# Reshaping a minibinder against the TonB C-terminal domain

The binder covers a patch of β-strands on the C-terminal domain of TonB from Roseivirga pacifica, along with part of a nearby helix and loop. It is a 63-residue minibinder that meets this surface with its first and third helices.

Target sequence: MRLHIMFFLLVFIAASCKHSPPQTKNVRVHTSLPPHYPGGTAAWHNHVRSIIYRPKVDGRIYTGVVFLNFLVKTDSTVSDTQVVRGIHPTYDSLAVSILASSGPWVPATEKGQPVDARQAIRIVFPRLK

Starting binder: MSLFDLLDKILDKIENGEKYSEEEAEELLKELRKLAKEEGDSDDELIRLIYQQILSANQEQEQ

A model of the two together, with the target as the first chain:
């Protein structure tokens, strides 16, 4: 409530901005943290599992790993997704769609300030069991 | 072992909550860069991003 004393009305709007800033904390160190998915790896896997499937293309079903490179913006959105290594155009497009429908992401921080930053991730299309 | 085979292993380990020591992380960075050079193409940005994930995983249990 302190600083807010002078222009807290303006800051009040920022507080309701609701983008759950990742910071809090800590310890006044100037750490740089990469972008990450809220709820961590488990939440990310649940998101992927809820959407992923293996389309049949020309009578075939593919397996493998699609590697993606993407930008997480300070507004928590994903943009500029690139397929670094794919397996098939149909599967690569699905992987991009899974990432594009994810979020909101937690942006990177540098010295406690949110910044646009890139992240890498993989989407695994598993073999049948 | 190809560059992407190693990247896949690293990400799998991180996703399972396993961590690399700082020495292991430095060794992995050197190996990733070596493999990228042997491939005749540089994926320095991808390598850097994965290295950052290794370091972040080590800090995850901070207080």
């Amino acid at each position: 409530m302190r600083l807010h004393i002078m222009f807290f009305l303006l800051v009040f709007i920022a507080a309701s901005c609701k983008h759950s800033p990742p910071q809090t904390k800590n310890v006044r160190v100037h750490t740089s943290l990469p972008p990450h998915y809220p709820g961590g790896t488990a939440a990310w896997h649940n998101h992927v599992r809820s959407i992923i499937y293996r389309p049949k293309v020309d009578g075939r079903i593919y397996t493998g790993v699609v590697f993606l490179n993407f930008l997480v913006k300070t507004d928590s959105t994903v943009s500029d997704t690139q397929v670094v290594r794919g397996i098939h155009p149909t599967y690569d497009s699905l992987a991009v769609s899974i990432l594009a429908s994810s979020g909101p992401w937690v942006p990177a921080t540098e010295k406690g300030q949110p910044v646009d930053a890139r992240q890498a991730i993989r989407i695994v299309f598993p073999r049948l069991k | 072992m190809s560059l992407f085979d190693l990247l896949d292993k690293i990400l799998d380990k991180i996703e399972n909550g396993e961590k690399y020591s700082e020495e292991e992380a430095e060794e992995l960075l050197k190996e990733l860069r070596k493999l990228a050079k042997e491939e005749g193409d540089s994926d320095d940005e991808l390598i850097r991003l994965i290295y950052q994930q290794i370091l972040s995983a080590n800090q995850e249990q901070e207080q």

On the target, F67, V84 and A120 offer nonpolar surface, while R118 and R122 supply positive charge. Every structure and binding effect described here is inferred by computation, and none is measured. Each candidate is compared with the reference, the best design so far, beginning with the starting binder. Numbered positions always belong to the binder.

## 1. Positions 8 and 53

The variant with D to Y at position 8 and Q to F at position 53 is predicted to lose much of its affinity. In the reference, binder D8 forms a salt bridge and a backbone hydrogen bond with target R122, while binder Q53 hydrogen-bonds to target Q119 and the A120 backbone. The candidate finds no reliable pose, perhaps because bulky rings cannot replace these polar groups.

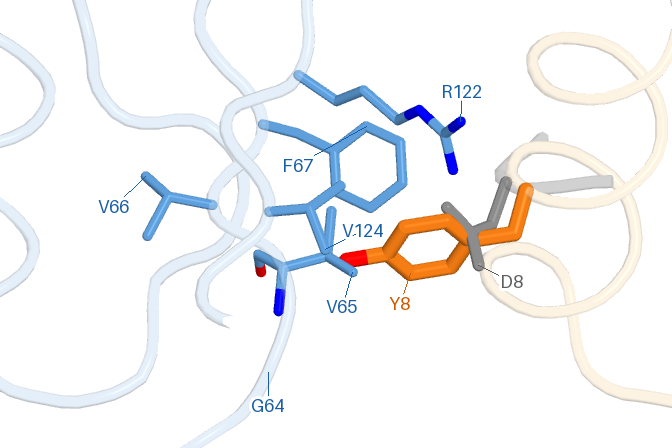
D to Y at position 8, overlaid on the reference pose near target V65, F67 and R122, with the old side chain gray, the new one orange and target residues blue. Dashes in these pictures mark polar contacts in a single prediction; the text counts only contacts that most of the models share.

## 2. Positions 4 and 8

Next come F to Y at position 4 and D to I at position 8. Predicted verdict: a large loss. Binder F4 normally rests against target F67, V84 and R85, but this candidate cannot be placed with confidence. Adding a hydroxyl at that largely nonpolar site could be costly, as could removing the acid beside target R122.

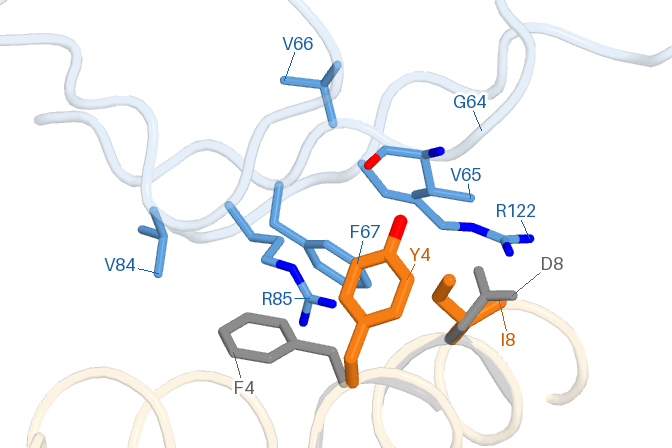
F to Y at position 4 and D to I at position 8, overlaid on the reference pose near target F67, V84, R85 and R122.

## 3. Positions 11 and 46

Introduced together, L to F at position 11 and L to F at position 46 greatly improve the predicted affinity. Binder L11 meets only target R122, whereas F11 also reaches F67, A120 and I121. Binder L46 grazes target V84 and A120, whereas F46 packs against both and against F67.

The broader rings probably fill space the leucines leave open, though their shares cannot be separated. Binder I50 also settles against target A120. Both swaps enter the reference.

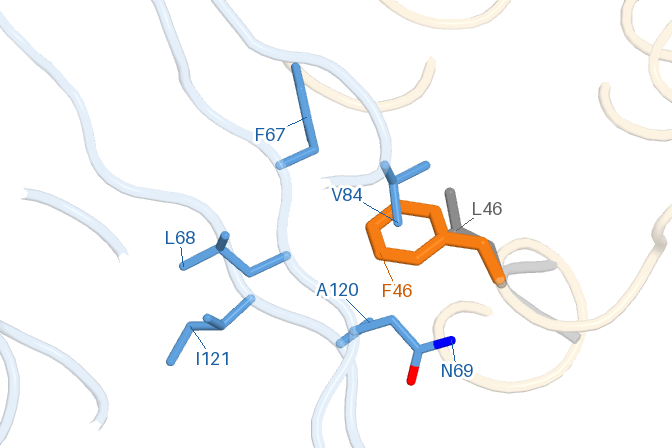
L to F at position 46, with target F67, V84, A120 and I121.

## 4. Positions 4 and 50

With F to I at position 4 and I to W at position 50, the candidate falls far short of the reference in predicted binding. No dependable pose emerges. Isoleucine may cover target F67, V84 and R85 less well than a ring does, or tryptophan may be too large for the place I50 occupies beside target A120.

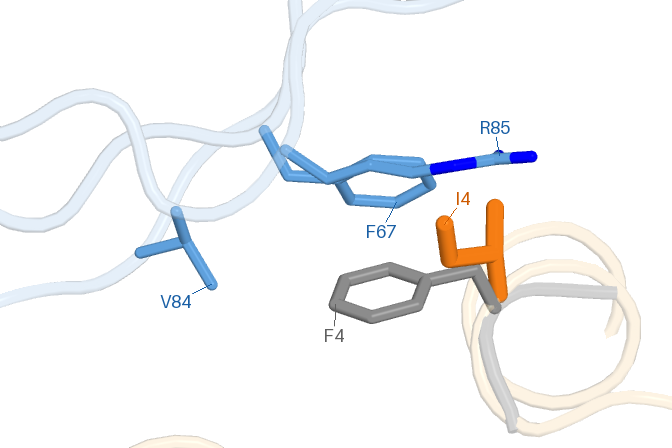
F to I at position 4, overlaid on the reference pose near target F67, V84 and R85.

## 5. Positions 46 and 49

With F to L at position 46 and L to F at position 49, the binder is expected to bind much less tightly. Its placement becomes uncertain. The first swap removes the ring lying against target F67, V84 and A120. The second adds bulk where leucine already fits along target R118, Q119 and A120. Either could be responsible.

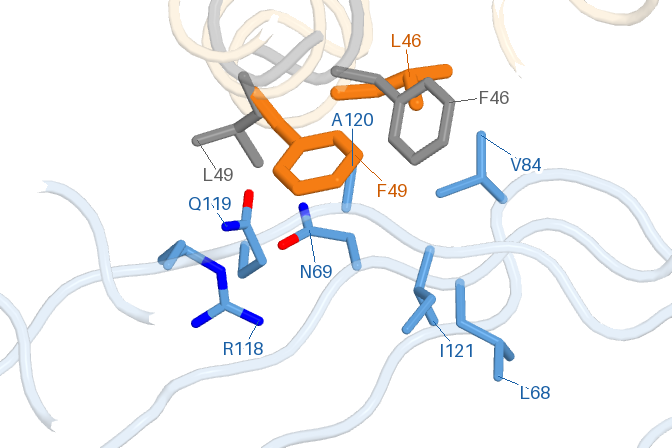
F to L at position 46 and L to F at position 49, overlaid on the reference pose near target V84, R118, Q119 and A120.

## 6. Positions 15 and 49

The variant carrying E to Q at position 15 and L to I at position 49 loses substantial affinity in the model. Binder E15 contacts target T41 and H45 and forms a salt bridge with R122. The candidate docks differently: its neutral Q15 hydrogen-bonds to target R122 and the A120 backbone, while its I49 only brushes target N69, Q82 and V84. The charge at 15, the leucine shape at 49, or both may help hold the original orientation.

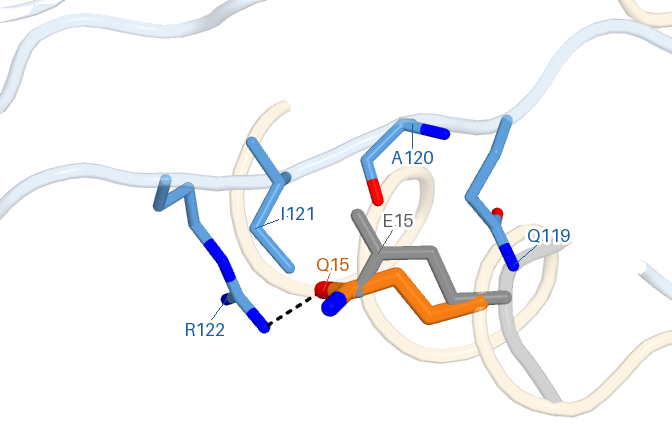
E to Q at position 15, with the old binder overlaid on the new pose near target A120, I121 and R122.

## 7. Positions 4 and 43

Here the swaps are F to W at position 4 and D to V at position 43. Predicted verdict: a gain. Binder W4 meets the same target residues as F4, namely F67, V84 and R85, and its larger ring may cover them more fully. Binder V43 grazes target V84, where D43 has no lasting contact. Neither effect is isolated, and both swaps carry forward.

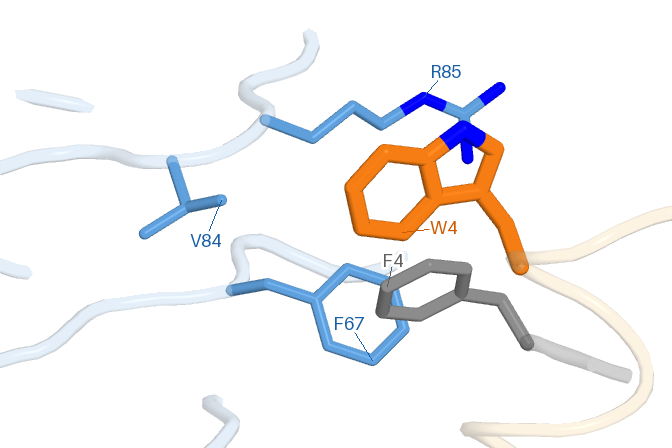
F to W at position 4, with target F67, V84 and R85.

## 8. Positions 7 and 8

Introducing L to M at position 7 and D to E at position 8 conserves the predicted affinity. Methionine takes over leucine's contact with target F67. The longer binder E8 gives up the salt bridge to target R122 but keeps the backbone hydrogen bond and reaches target V65. The trade appears even, and the reference stays.

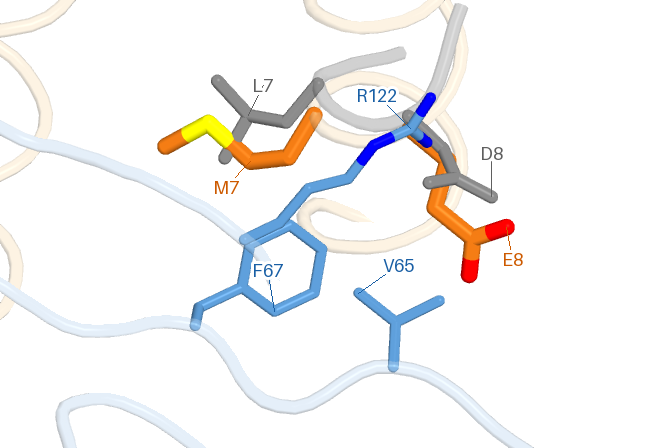
L to M at position 7 and D to E at position 8, with target V65, F67 and R122.

## 9. Positions 7 and 46

Combining L to M at position 7 with F to Y at position 46 gives predicted binding much like the reference's. Binder M7 again sits against target F67. Binder Y46 preserves the ring's contacts with target F67, L68, V84 and A120, adding N69 and a hydrogen bond to the I121 backbone. That bond may merely repay the cost of taking a hydroxyl out of water. Neither swap is kept.

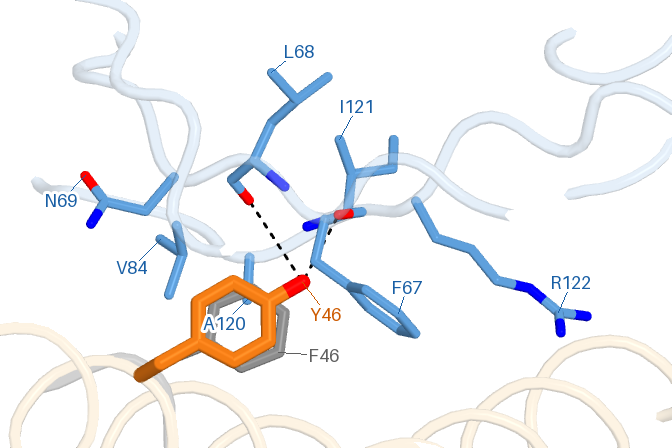
F to Y at position 46, with target F67, N69, V84, A120 and I121.

## 10. Positions 56 and 63

With S to F at position 56 and Q to W at position 63, the binder is expected to bind about as tightly. The pose shifts, and binder F56 adds target L33 to serine's contact with P34. Position 63, at the binder's tail, makes no persistent contact in either form. The extra bulk brings no evident benefit, so the reference stands.

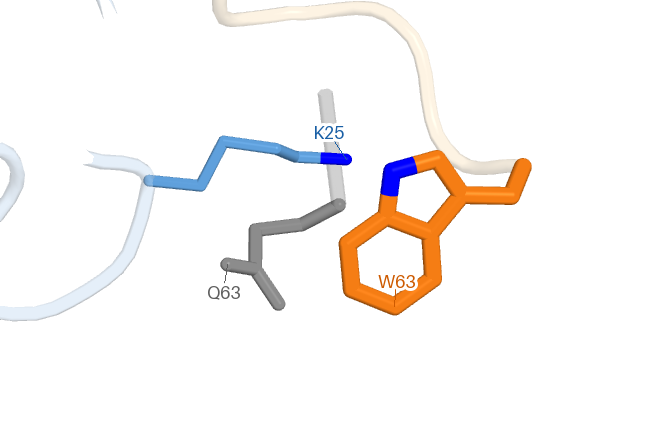
Q to W at position 63, with the old binder overlaid on the new pose and target K25 shown.

## 11. Positions 7 and 8

The variant with L to P at position 7 and D to E at position 8 suffers a large predicted loss of affinity. Binder P7 still touches target F67, but the pose moves and binder E15, F46 and I50 lose contact with target H45, L68 and A120, respectively. Since E8 is tolerated in candidate 8, proline is the likelier cause: it lacks the backbone hydrogen donor a helix uses and may distort the first helix.

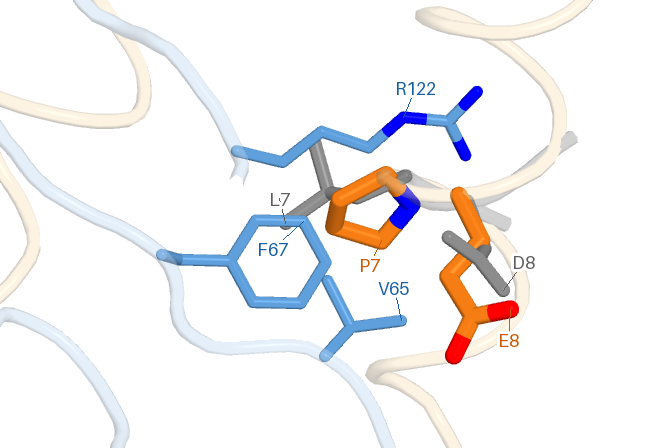
L to P at position 7 and D to E at position 8, with target V65, F67 and R122.

## 12. Positions 42 and 50

This candidate has S to Y at position 42 and I to F at position 50. Predicted verdict: neutral. Binder Y42 packs against target V84, which serine only skims. However, binder F50 makes less contact with target A120 than I50 does, and binder F11 and L49 both lose that alanine. The effects may cancel, and the reference is unchanged.

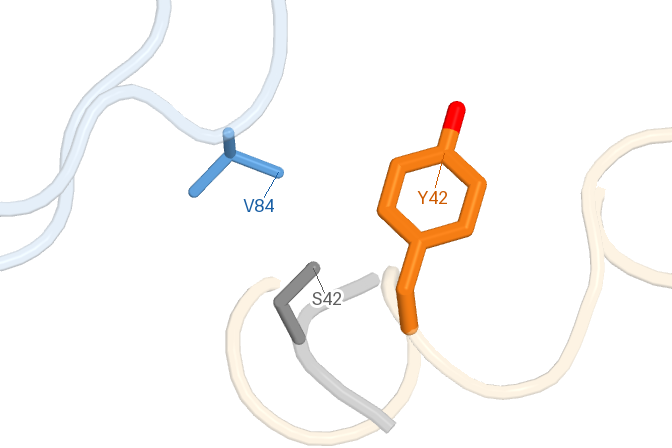
S to Y at position 42, with target V84.

## 13. Positions 52 and 56

Introduced as a pair, Q to W at position 52 and S to D at position 56 leave the predicted affinity about level. Binder Q52 hardly reaches target P34, whereas W52 spreads over L33, P34, P35 and A117. Binder D56 retains the contact with target P34, and binder E45 gains a salt bridge to target R118. These additions do not explain the flat result, and the swaps are dropped.

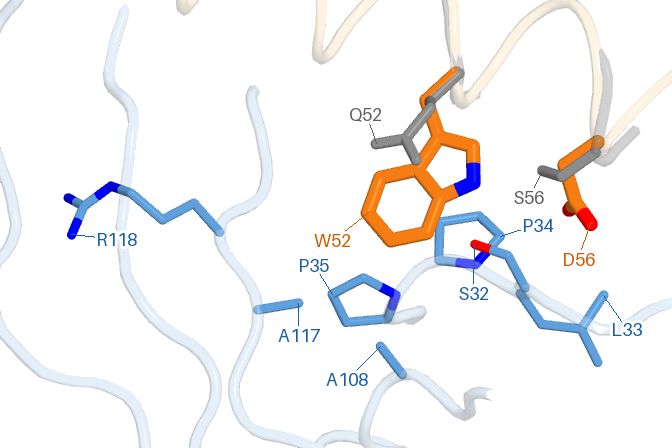
Q to W at position 52 and S to D at position 56, with target L33, P34, P35 and A117.

## 14. Positions 42 and 53

With S to T at position 42 and Q to K at position 53, the candidate outperforms the reference in predicted binding. The pose shifts, and threonine's extra methyl may be what turns a glancing touch on target V84 into packing. Binder K53 leaves target Q119 but retains the hydrogen bond to the A120 backbone and now lies against that alanine. Either swap may supply the gain, and both join the reference.

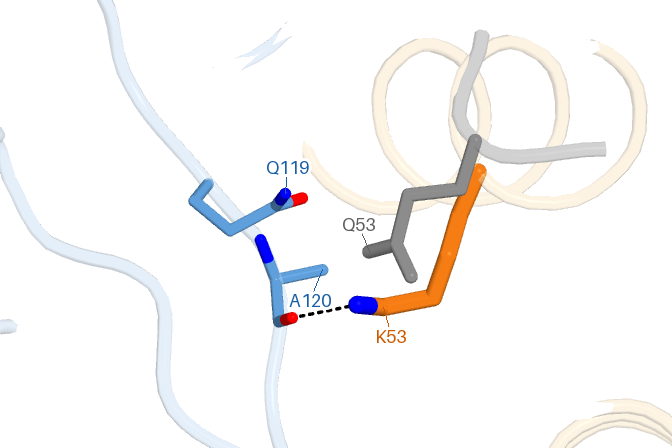
Q to K at position 53, with target Q119 and A120.

## 15. Positions 8 and 48

With D to E at position 8 and R to E at position 48, the binder is expected to bind about as well. Binder E8 exchanges both polar links to target R122 for contact with V65. Position 48 stays off the interface, while binder E45 forms a salt bridge with target R118, possibly compensating. The reference is retained.

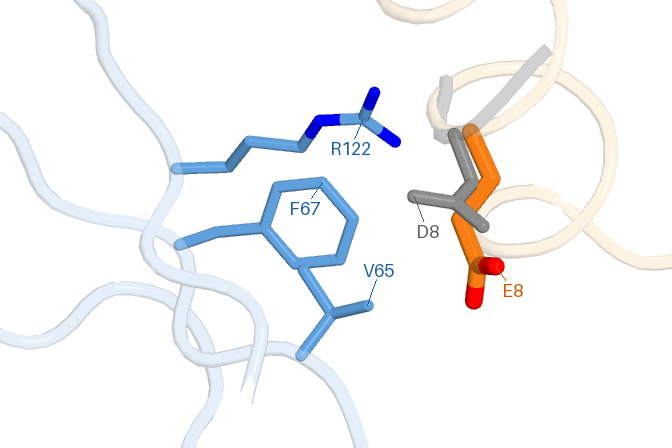
D to E at position 8, with target V65, F67 and R122.

## 16. Positions 41 and 56

The variant with D to L at position 41 and S to Q at position 56 loses affinity heavily in the prediction. It has no convincing pose. The old contacts offer little explanation: binder D41 has no steady partner, and position 56, beside target P34, accepts both F and D in earlier candidates. An effect on the binder's own third helix is possible.

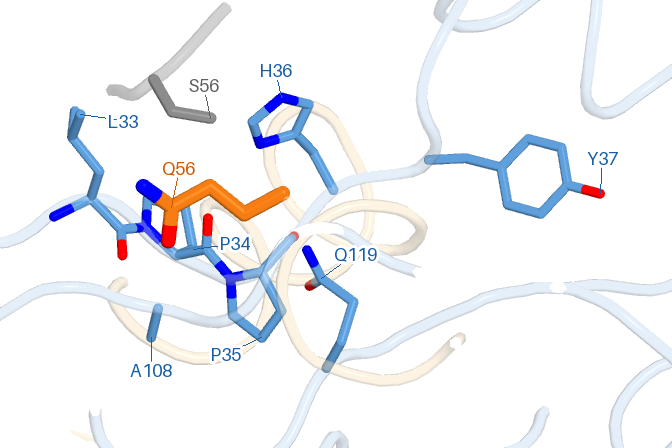
S to Q at position 56, overlaid on the reference pose near target L33, P34 and P35.

## 17. Positions 46 and 52

Now the swaps are F to L at position 46 and Q to S at position 52. Predicted verdict: a large loss. Of the ring's target partners, F67, L68, V84 and A120, leucine keeps only V84, and binder I50 also parts from A120. Position 52 has no stable contact before or after, so the missing ring is the probable cause.

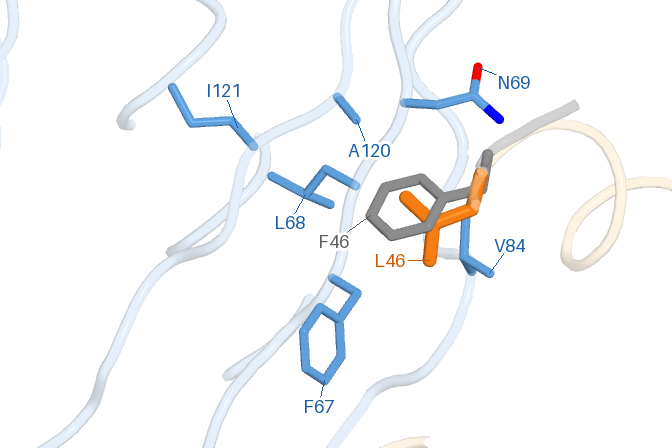
F to L at position 46, with target F67, L68, V84 and A120.

## 18. Positions 45 and 46

Introducing E to D at position 45 and F to I at position 46 compromises the predicted affinity. Binder position 45 trades a faint contact with target R118 for one with N69. Binder I46 holds target F67, V84 and A120 but misses L68, while binder T42 and I50 lose their packing. This again suggests that an aliphatic side chain fills the site less well than a ring.

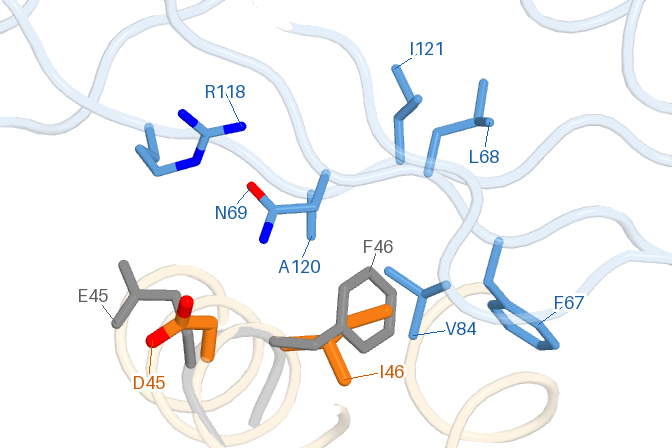
E to D at position 45 and F to I at position 46, with target F67, L68, N69, V84 and R118.

## 19. Positions 42 and 49

With T to I at position 42 and L to Q at position 49, predicted binding falls far below the reference's. Binder I42 still meets target V84. Binder Q49 replaces leucine's packing along target N69, R118, Q119 and A120 with hydrogen bonds to Q119 and the A120 backbone. The pose shifts, pulling binder F11 off target F67 and A120. The new bonds seem a poor substitute for leucine's fit, although I42 may contribute.

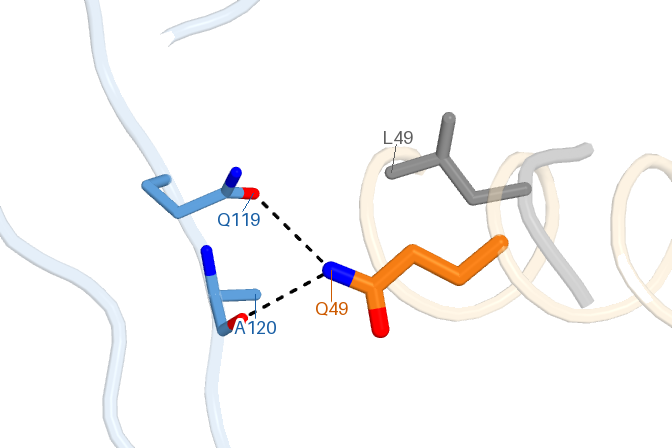
L to Q at position 49, with the old binder overlaid on the new pose near target Q119 and A120.

## What this target wants from a binder

The best design is candidate 14, which carries W4, F11, T42, V43, F46 and K53. It is predicted to bind far better than the starting binder, with a confidently modelled interface.

Final binder: MSLWDLLDKIFDKIENGEKYSEEEAEELLKELRKLAKEEGDTVDEFIRLIYQKILSANQEQEQ

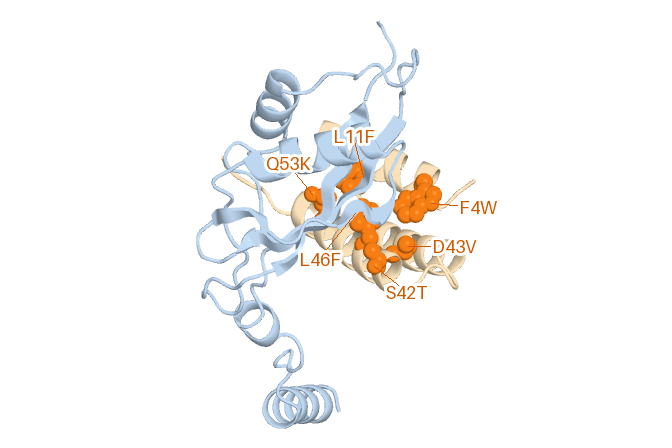
The final complex, with the target pale blue, the binder pale orange and the side chains that differ from the start as orange spheres.

The predictions favor aromatic rings around target F67, V84 and A120: W at position 4, F at 11, and F or Y at 46. Nonpolar side chains complete this core, with L or M at 7, L at 49 and I at 50. At its edges, the preferred design places T42 against target V84 and K53 at the target A120 backbone. Binder D8, D12 and E15 pair with target R122, although E is tolerated at 8 and position 12 is untested.

The predictions discourage proline in the first helix and aliphatic replacements at 46. Candidates that replace L49, or remove the charge at 8 or 15, also fare badly, though each includes a second swap. Larger rings at 52 or 56 reach more of the target's loop around P34 without a computed gain, so the predictions favor a close fit on the strands over extra contact at the rim.